# Side-chain choices for a minibinder against an anti-sigma factor antagonist

A loop phenylalanine offered a conspicuous aromatic surface on the target, an anti-sigma factor antagonist from Streptomyces. The site also held several acidic residues and a helix bearing leucines and an arginine.

Target sequence: MAAEDAPEAEAAGTEHRGPHVVRVSGEMDLDHAGALRETLAAALARAPEGAEIIVDLRNSSFCDSAGLNTLLDARRQAVRTGHVLRLAAPSHQLLRLLELTGSGGSFPLDATVPG

Starting minibinder, 94 residues: SDKYVELYRKVLAYLKTLGGKPIKEGDLIDVMKMMAKAIGLSTDKVKEIVKDPDIPEIMLKHLKKIAKSEEEVDPAAVQELKDNTQILKRAIHE

Backbone model:
């Protein structure tokens, strides 16, 4: 398995309160959890008050418990800072993992990624 | 006090007996039975669960990482094994 950093975060931000999109490419697993965590933390830190953060998962077809825990940690941080963390285009495998971990209600889910 | 450290060591030892060969479905079944036994559950449903479209992928990727491990005990890997054992528990009770 290639040891590759987690996907690069690009807040599609302006200074307005619109959604900020974090694009995730590749696996959300133990090897990539650290980079994913830092990426999400940076997006939350830069988000204007009240902004929603969209995690774009179109290009992330695998998530294990380490990846999920990273997302849940980011959700807890988002709540503490007055933001909403949404998952867009989650893989079927991630949806199954959410079910099997009892986390099915933890995130607002979008079937498609906002523009 | 730490049954998941014990389980991790058993799984690692088992995977090392494979000598670097690919982990086959039967090997995954063996490990899943070890996981179920570690938390006092029956192994009767393991063969059915291994056919789930998504559960084997999660577990297999973790087992491949364990098989390559140079450390006797990696706390992050032990935590992942614990999490995967809870996934198996949930699936058994479905």
């Amino acid at each position: 398995m290639a040891a590759e950093d987690a996907p690069e975060a690009e807040a599609a931000g302006t200074e307005h309160r619109g959604p900020h999109v974090v694009r995730v490419s590749g696996e959300m697993d133990l090897d990539h959890a650290g980079a994913l965590r830092e990426t999400l933390a940076a997006a939350l830190a830069r988000a204007p008050e009240g902004a929603e953060i969209i995690v774009d998962l179109r290009n992330s077809s695998f998530c294990d418990s380490a990846g999920l825990n990273t997302l849940l940690d980011a959700r807890r941080q988002a709540v503490r800072t007055g933001h909403v963390l949404r998952l867009a285009a989650p893989s079927h495998q991630l949806l199954r993992l959410l079910e099997l971990t009892g986390s099915g209600g933890s995130f607002p889910l979008d079937a498609t990624v906002p523009g | 006090s730490d049954k998941y450290v014990e389980l991790y060591r058993k799984v690692l030892a088992y995977l090392k007996t494979l000598g670097g060969k690919p982990i086959k479905e039967g090997d995954l079944i063996d490990v899943m039975k070890m996981m179920a036994k570690a938390i006092g559950l029956s192994t009767d449903k393991v063969k059915e669960i291994v056919k789930d479209p998504d559960i084997p992928e999660i577990m297999l990727k973790h087992l491949k990482k364990i098989a390559k491990s140079e450390e006797e005990v990696d706390p992050a890997a032990v935590q992942e094994l614990k999490d995967n054992t809870q996934i198996l528990k949930r699936a058994i009770h479905e």

All structures and outcomes here were computed predictions, not laboratory measurements.

In the starting model, binder helix 4 lay across target F62, while helix 5 ran from target L30 to L100. Each round mutated the current lead, the best design up to that point, and was judged against it.

## Round 1: E80K

If tested, E80K was expected to finish far behind the starting design. Binder E80, on helix 5, sat near the like charge of target D64. Lysine might have seemed the natural remedy, but the variant could not be placed reliably on the target, leaving no contacts to explain the result.

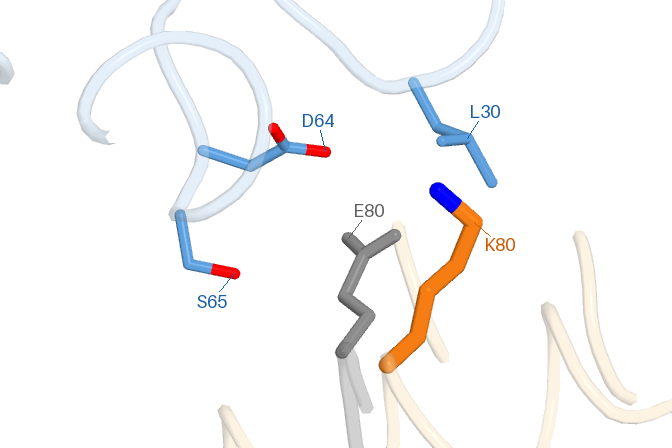
E80K beside target L30, D64 and S65, with the old side chain gray, the new one orange and target residues blue. Dashes in these pictures mark polar contacts in a single prediction; the text goes by what most predictions agree on, which may be fewer bonds.

## Round 2: R90N

The predicted binding verdict on R90N was a large loss. Binder R90, on helix 5, had rested against target L100, and with asparagine no dependable complex emerged. Arginine has a long hydrocarbon stem, which probably covered the leucine in a way a short polar residue could not.

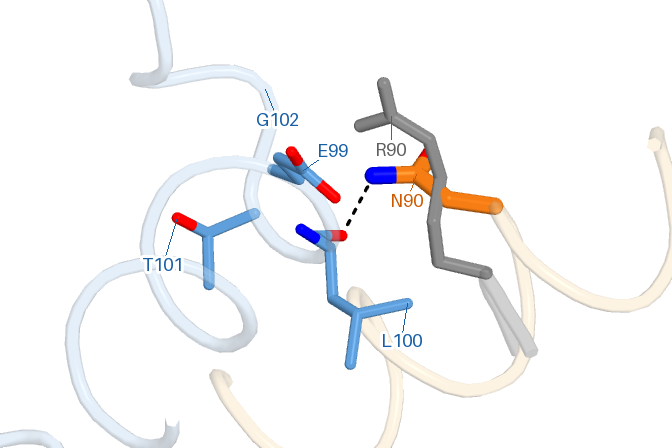
R90N with target E99, L100, T101 and G102.

## Round 3: R90G

The R90G variant looked, in the model, like a far worse binder than the current lead. Glycine removed the side chain that had met target L100, and the binder's placement was again uncertain. Both replacements suggested a need for reach, although glycine may also have loosened the helix.

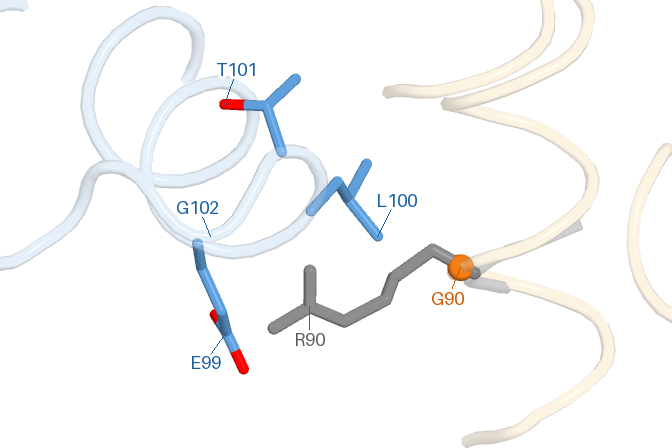
R90G beside target E99 through G102.

## Round 4: E80Q

The E80Q mutation was predicted to help greatly. Where glutamate had brought a negative charge near target D64, glutamine formed a hydrogen bond to it. An amide of similar length can donate to a carboxylate, so a repulsion had probably become an attraction. E80Q was carried forward.

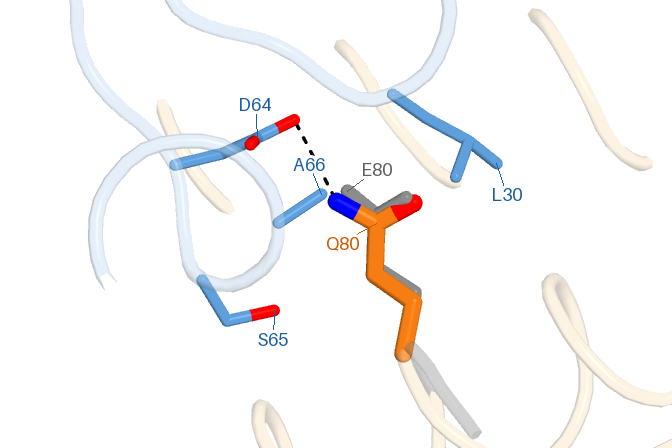
E80Q among target L30, D64, S65 and A66.

## Round 5: N84T

Computed binding after N84T was far worse than that of the current lead. Binder N84 had only grazed target S65. Threonine made no lasting contact, and binder I87 lost its packing against target T101. A beta-branched residue may have disturbed helix 5, which would explain so large an effect from so marginal a contact.

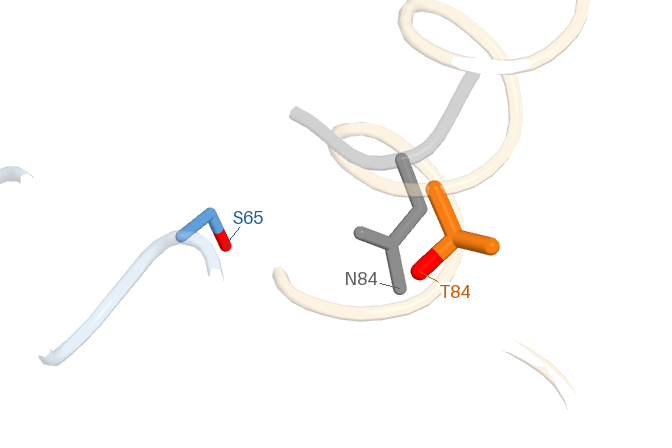
N84T next to target S65.

## Round 6: Q80S

In a test, Q80S was expected to fall far behind the current lead. The hydrogen bond to target D64 disappeared, and serine merely brushed target L30 and S65. Being neutral and polar was apparently not enough without the length to reach the aspartate.

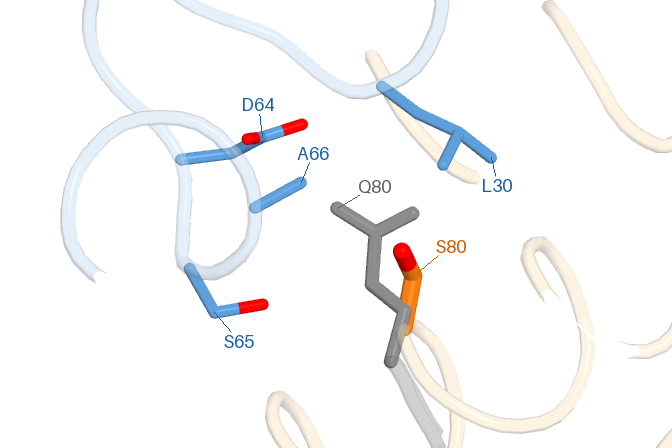
Q80S with target L30, D64, S65 and A66.

## Round 7: D83N

For D83N, the verdict was much weaker predicted binding. Binder D83, on helix 5, had hydrogen-bonded to target S65 and N69. Asparagine kept the bond and the packing at S65 but lost N69. A carboxylate accepts hydrogen bonds through both oxygens, which may have suited this pair of donors better than an amide did.

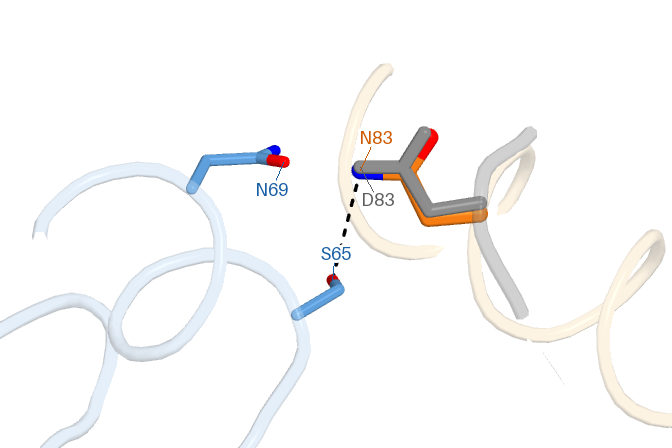
D83N facing target S65 and N69.

## Round 8: I58M

The I58M variant was modelled as a worse binder than the current lead. There, binder I58 on helix 4 lay against target Q93 and L97. Methionine kept L97 but exchanged Q93 for target F62. The compact, branched isoleucine perhaps fitted this space better than a flexible chain.

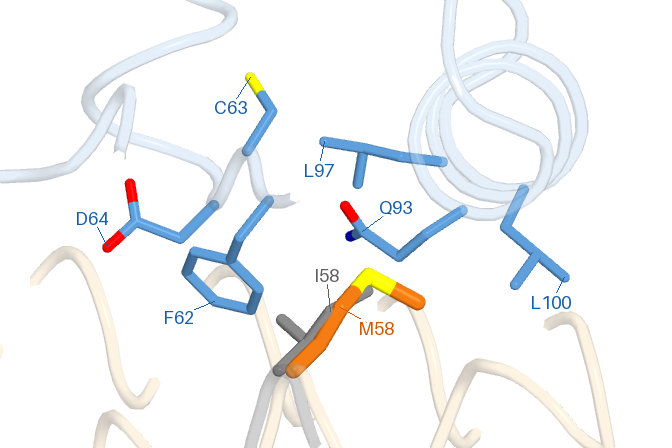
I58M amid target F62, Q93, L97 and neighboring residues.

## Round 9: D54N

The D54N mutation seemed to hurt predicted binding badly. On helix 4, asparagine still leaned on target Q93 and R96 but lost aspartate's hydrogen bond to target H92. Binder I58 also shifted from target Q93 to F62. Losing touch with H92 was a plausible cause.

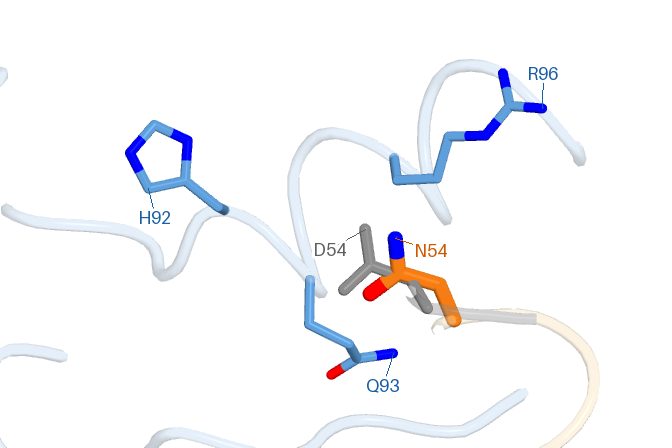
D54N with target H92, Q93 and R96.

## Round 10: D83S

Predicted binding after D83S was worse than that of the current lead. Serine gave up the hydrogen bonds to target S65 and N69, only skimming S65, and binder I87 lost contact with target T101. Serine was probably too short, though the contacts did not explain why it cost less than asparagine.

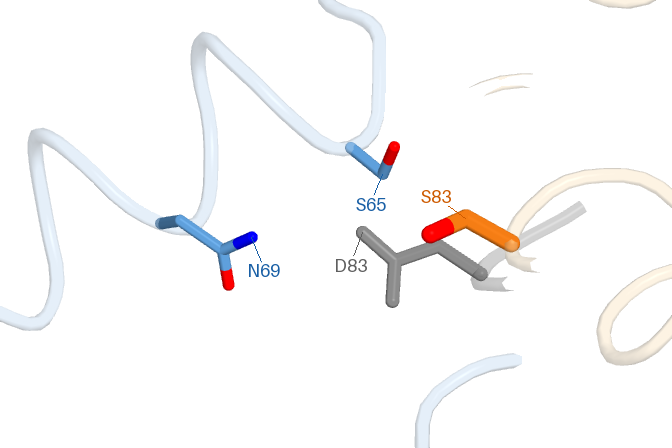
D83S near target S65 and N69.

## Round 11: E94D

If tested, E94D was expected to trail the current lead by a wide margin. E94, the binder's last residue, had formed a salt bridge with target R96 despite lying near the acidic target E99. With aspartate, the model found no convincing arrangement of the complex. The charge was unchanged, so glutamate's extra methylene may have been needed to reach the arginine.

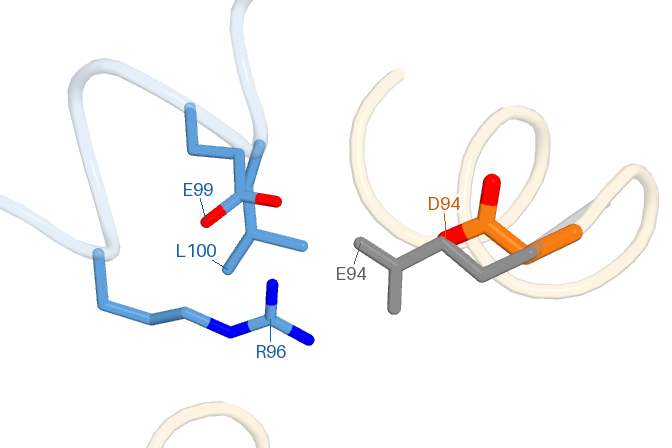
E94D beside target R96, E99 and L100.

## Round 12: D83E

The computed verdict on D83E was weaker binding. Glutamate preserved the hydrogen bonds to target S65 and N69 and the packing against S65, so the contacts offered no explanation. Fitting a longer, more flexible chain to the same partners may have carried a cost.

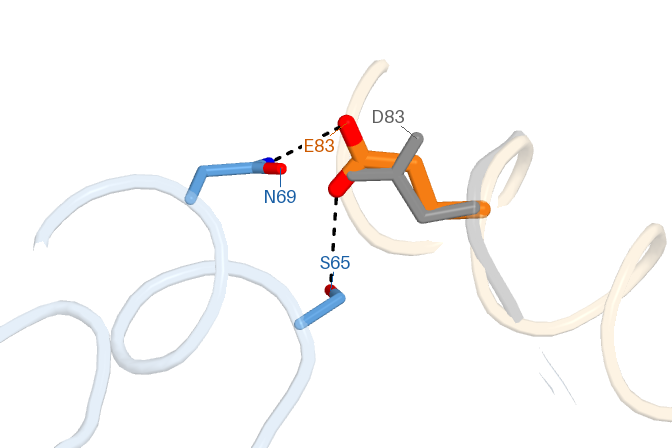
D83E with target S65 and N69.

## Round 13: E57R

The E57R variant looked like a better binder than the current lead in the prediction. On helix 4, arginine kept glutamate's contact with target F62 and added a hydrogen bond to the backbone of target S61. Farther away, binder R90 gained a bond to the backbone of target E99 and packing against target T101. Any of these could have contributed, as could removing an acid from near an acidic surface. E57R joined E80Q in the lead.

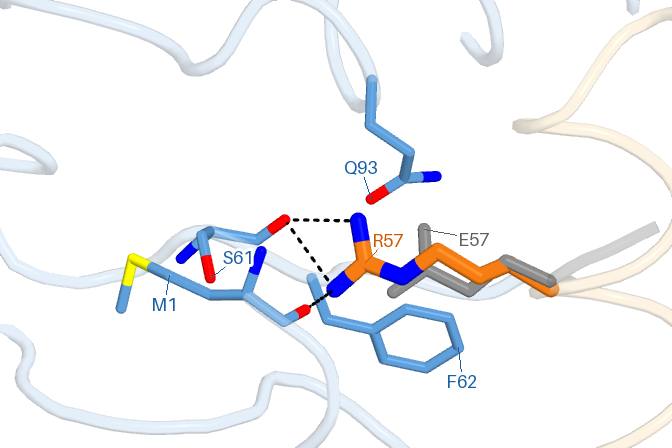
E57R with target M1, S61, F62 and Q93.

## Round 14: K61R

The K61R mutation seemed to make little difference to predicted binding. Binder K61, on helix 4, had formed salt bridges with target E27 and D29 while lying against target F62. Arginine retained E27 and F62 but dropped D29. Either long cation apparently served, and the lead kept lysine.

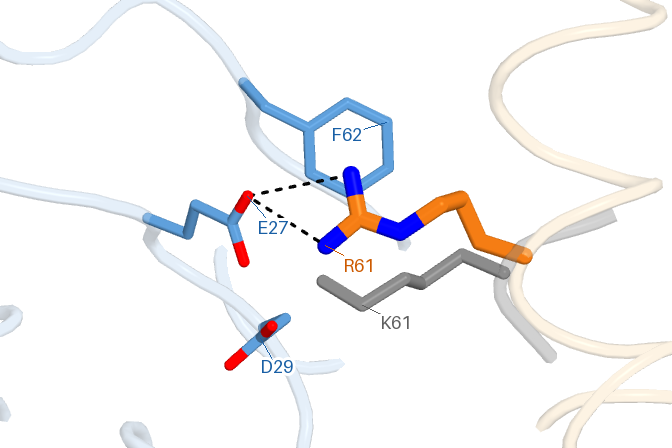
K61R alongside target E27, D29 and F62.

## Round 15: R57H

Modelled binding after R57H was worse than that of the current lead. Histidine still touched target F62 but made no bond to the backbone of target S61. Apart from that loss, its short, polar ring may have covered the phenylalanine less well than arginine's aliphatic stem.

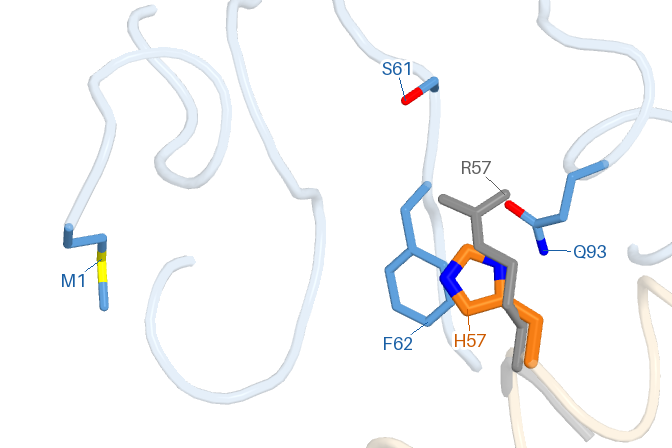
R57H near target S61, F62 and Q93.

## Round 16: A77L

In a test, A77L was expected to come out ahead of the current lead. Binder A77, on helix 5, had no consistent target contact, whereas leucine just reached target L30. Binder I58 also picked up packing against target F62. Extra hydrophobic cover may have helped, though so light a touch was only a partial explanation. A77L was carried forward with E57R/E80Q.

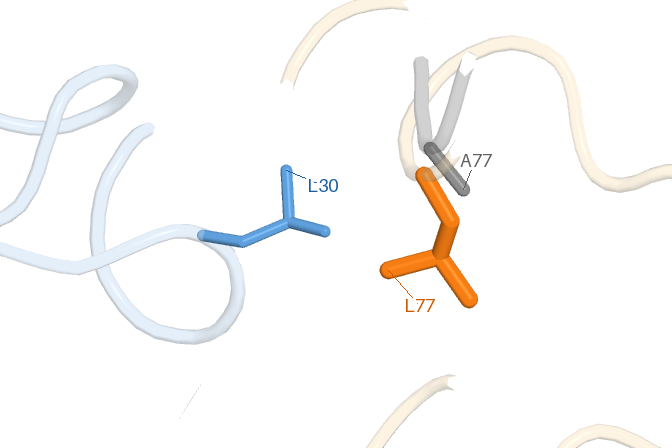
A77L beside target L30.

## Round 17: E94H

The predicted verdict on E94H was a steep drop in binding. The salt bridge to target R96 vanished, and histidine found no stable partner. Binder D54 also lost its bond to target H92, while binder I58 and I87 lost contact with target Q93 and L97, respectively. Together with E94D, this suggested that a long acidic residue anchored this end of the interface.

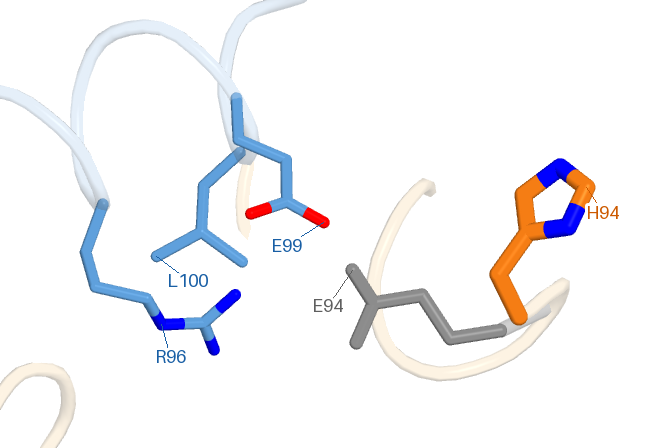
E94H with target R96, E99 and L100.

## Round 18: D54Y

The D54Y variant looked neither better nor worse than the current lead in the model. Tyrosine replaced the hydrogen bond to target H92 with packing and stayed against target Q93 and R96. Binder R57 traded its bond to target S61 for a salt bridge with target E27, and binder I58 left Q93. Unlike asparagine, tyrosine kept contact with H92, which may explain why it was tolerated. The lead retained aspartate.

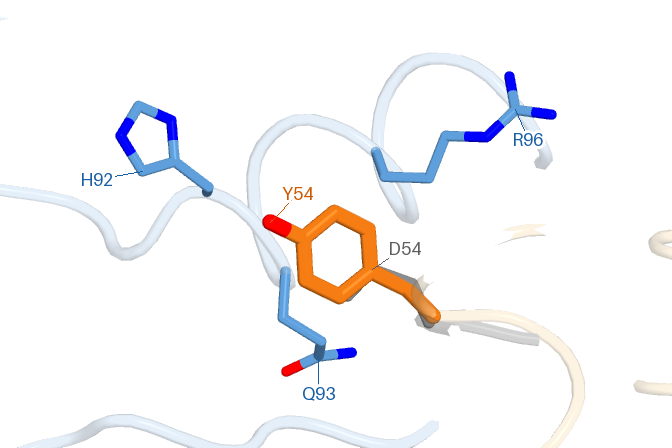
D54Y facing target H92, Q93 and R96.

## Round 19: R57L

Predicted binding after R57L was on par with that of the current lead. Leucine rested on target F62 without bonding to target S61, and binder D83 lost its bond to target N69. Neither bond was therefore indispensable here. Good nonpolar contact with F62 may have compensated in a way histidine could not. The lead kept arginine.

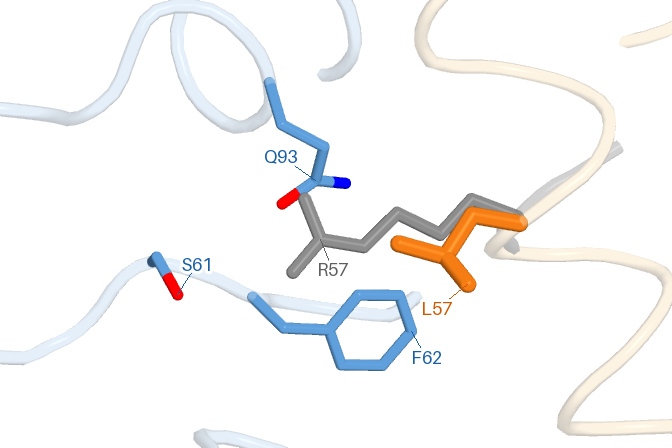
R57L with target S61, F62 and Q93.

## The final design: E57R/A77L/E80Q

The best design overall was E57R/A77L/E80Q. It was predicted to bind far better than the start, and its interface was modelled with confidence.

Final sequence: SDKYVELYRKVLAYLKTLGGKPIKEGDLIDVMKMMAKAIGLSTDKVKEIVKDPDIPRIMLKHLKKIAKSEEEVDPALVQQLKDNTQILKRAIHE

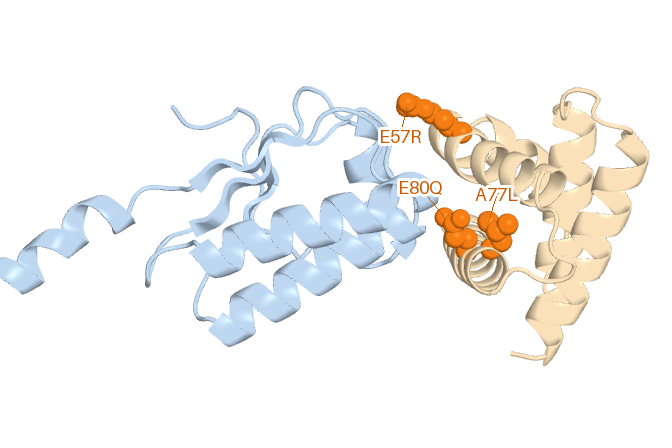
The final complex, with the target pale blue, the binder pale orange and the E57R/A77L/E80Q side chains as orange spheres.

## What this target wanted from a binder

On binder helix 5, the predictions favored glutamine at 80, a neutral donor long enough to reach target D64 and the source of the largest gain. Glutamate, lysine and serine all fared far worse there. They also favored aspartate at 83 for target S65 and N69, leucine over alanine at 77 near target L30, and asparagine over threonine at 84. Binder I87, never varied, covered target L97, L100 and T101. Arginine at 90 against target L100 and the terminal glutamate at 94 against target R96 appeared especially important, since every replacement tried was costly.

On helix 4, the predictions favored arginine or leucine at 57 over glutamate or histidine for covering target F62, and isoleucine over methionine at 58. Lysine and arginine both suited position 61 beside target E27. Position 54 accepted aspartate or tyrosine, each of which engaged target H92.

The changes to avoid, by these predictions, included shortening the side chains at binder positions 80, 90 and 94 and turning the aspartates at 54 and 83 into amides, however conservative such swaps looked.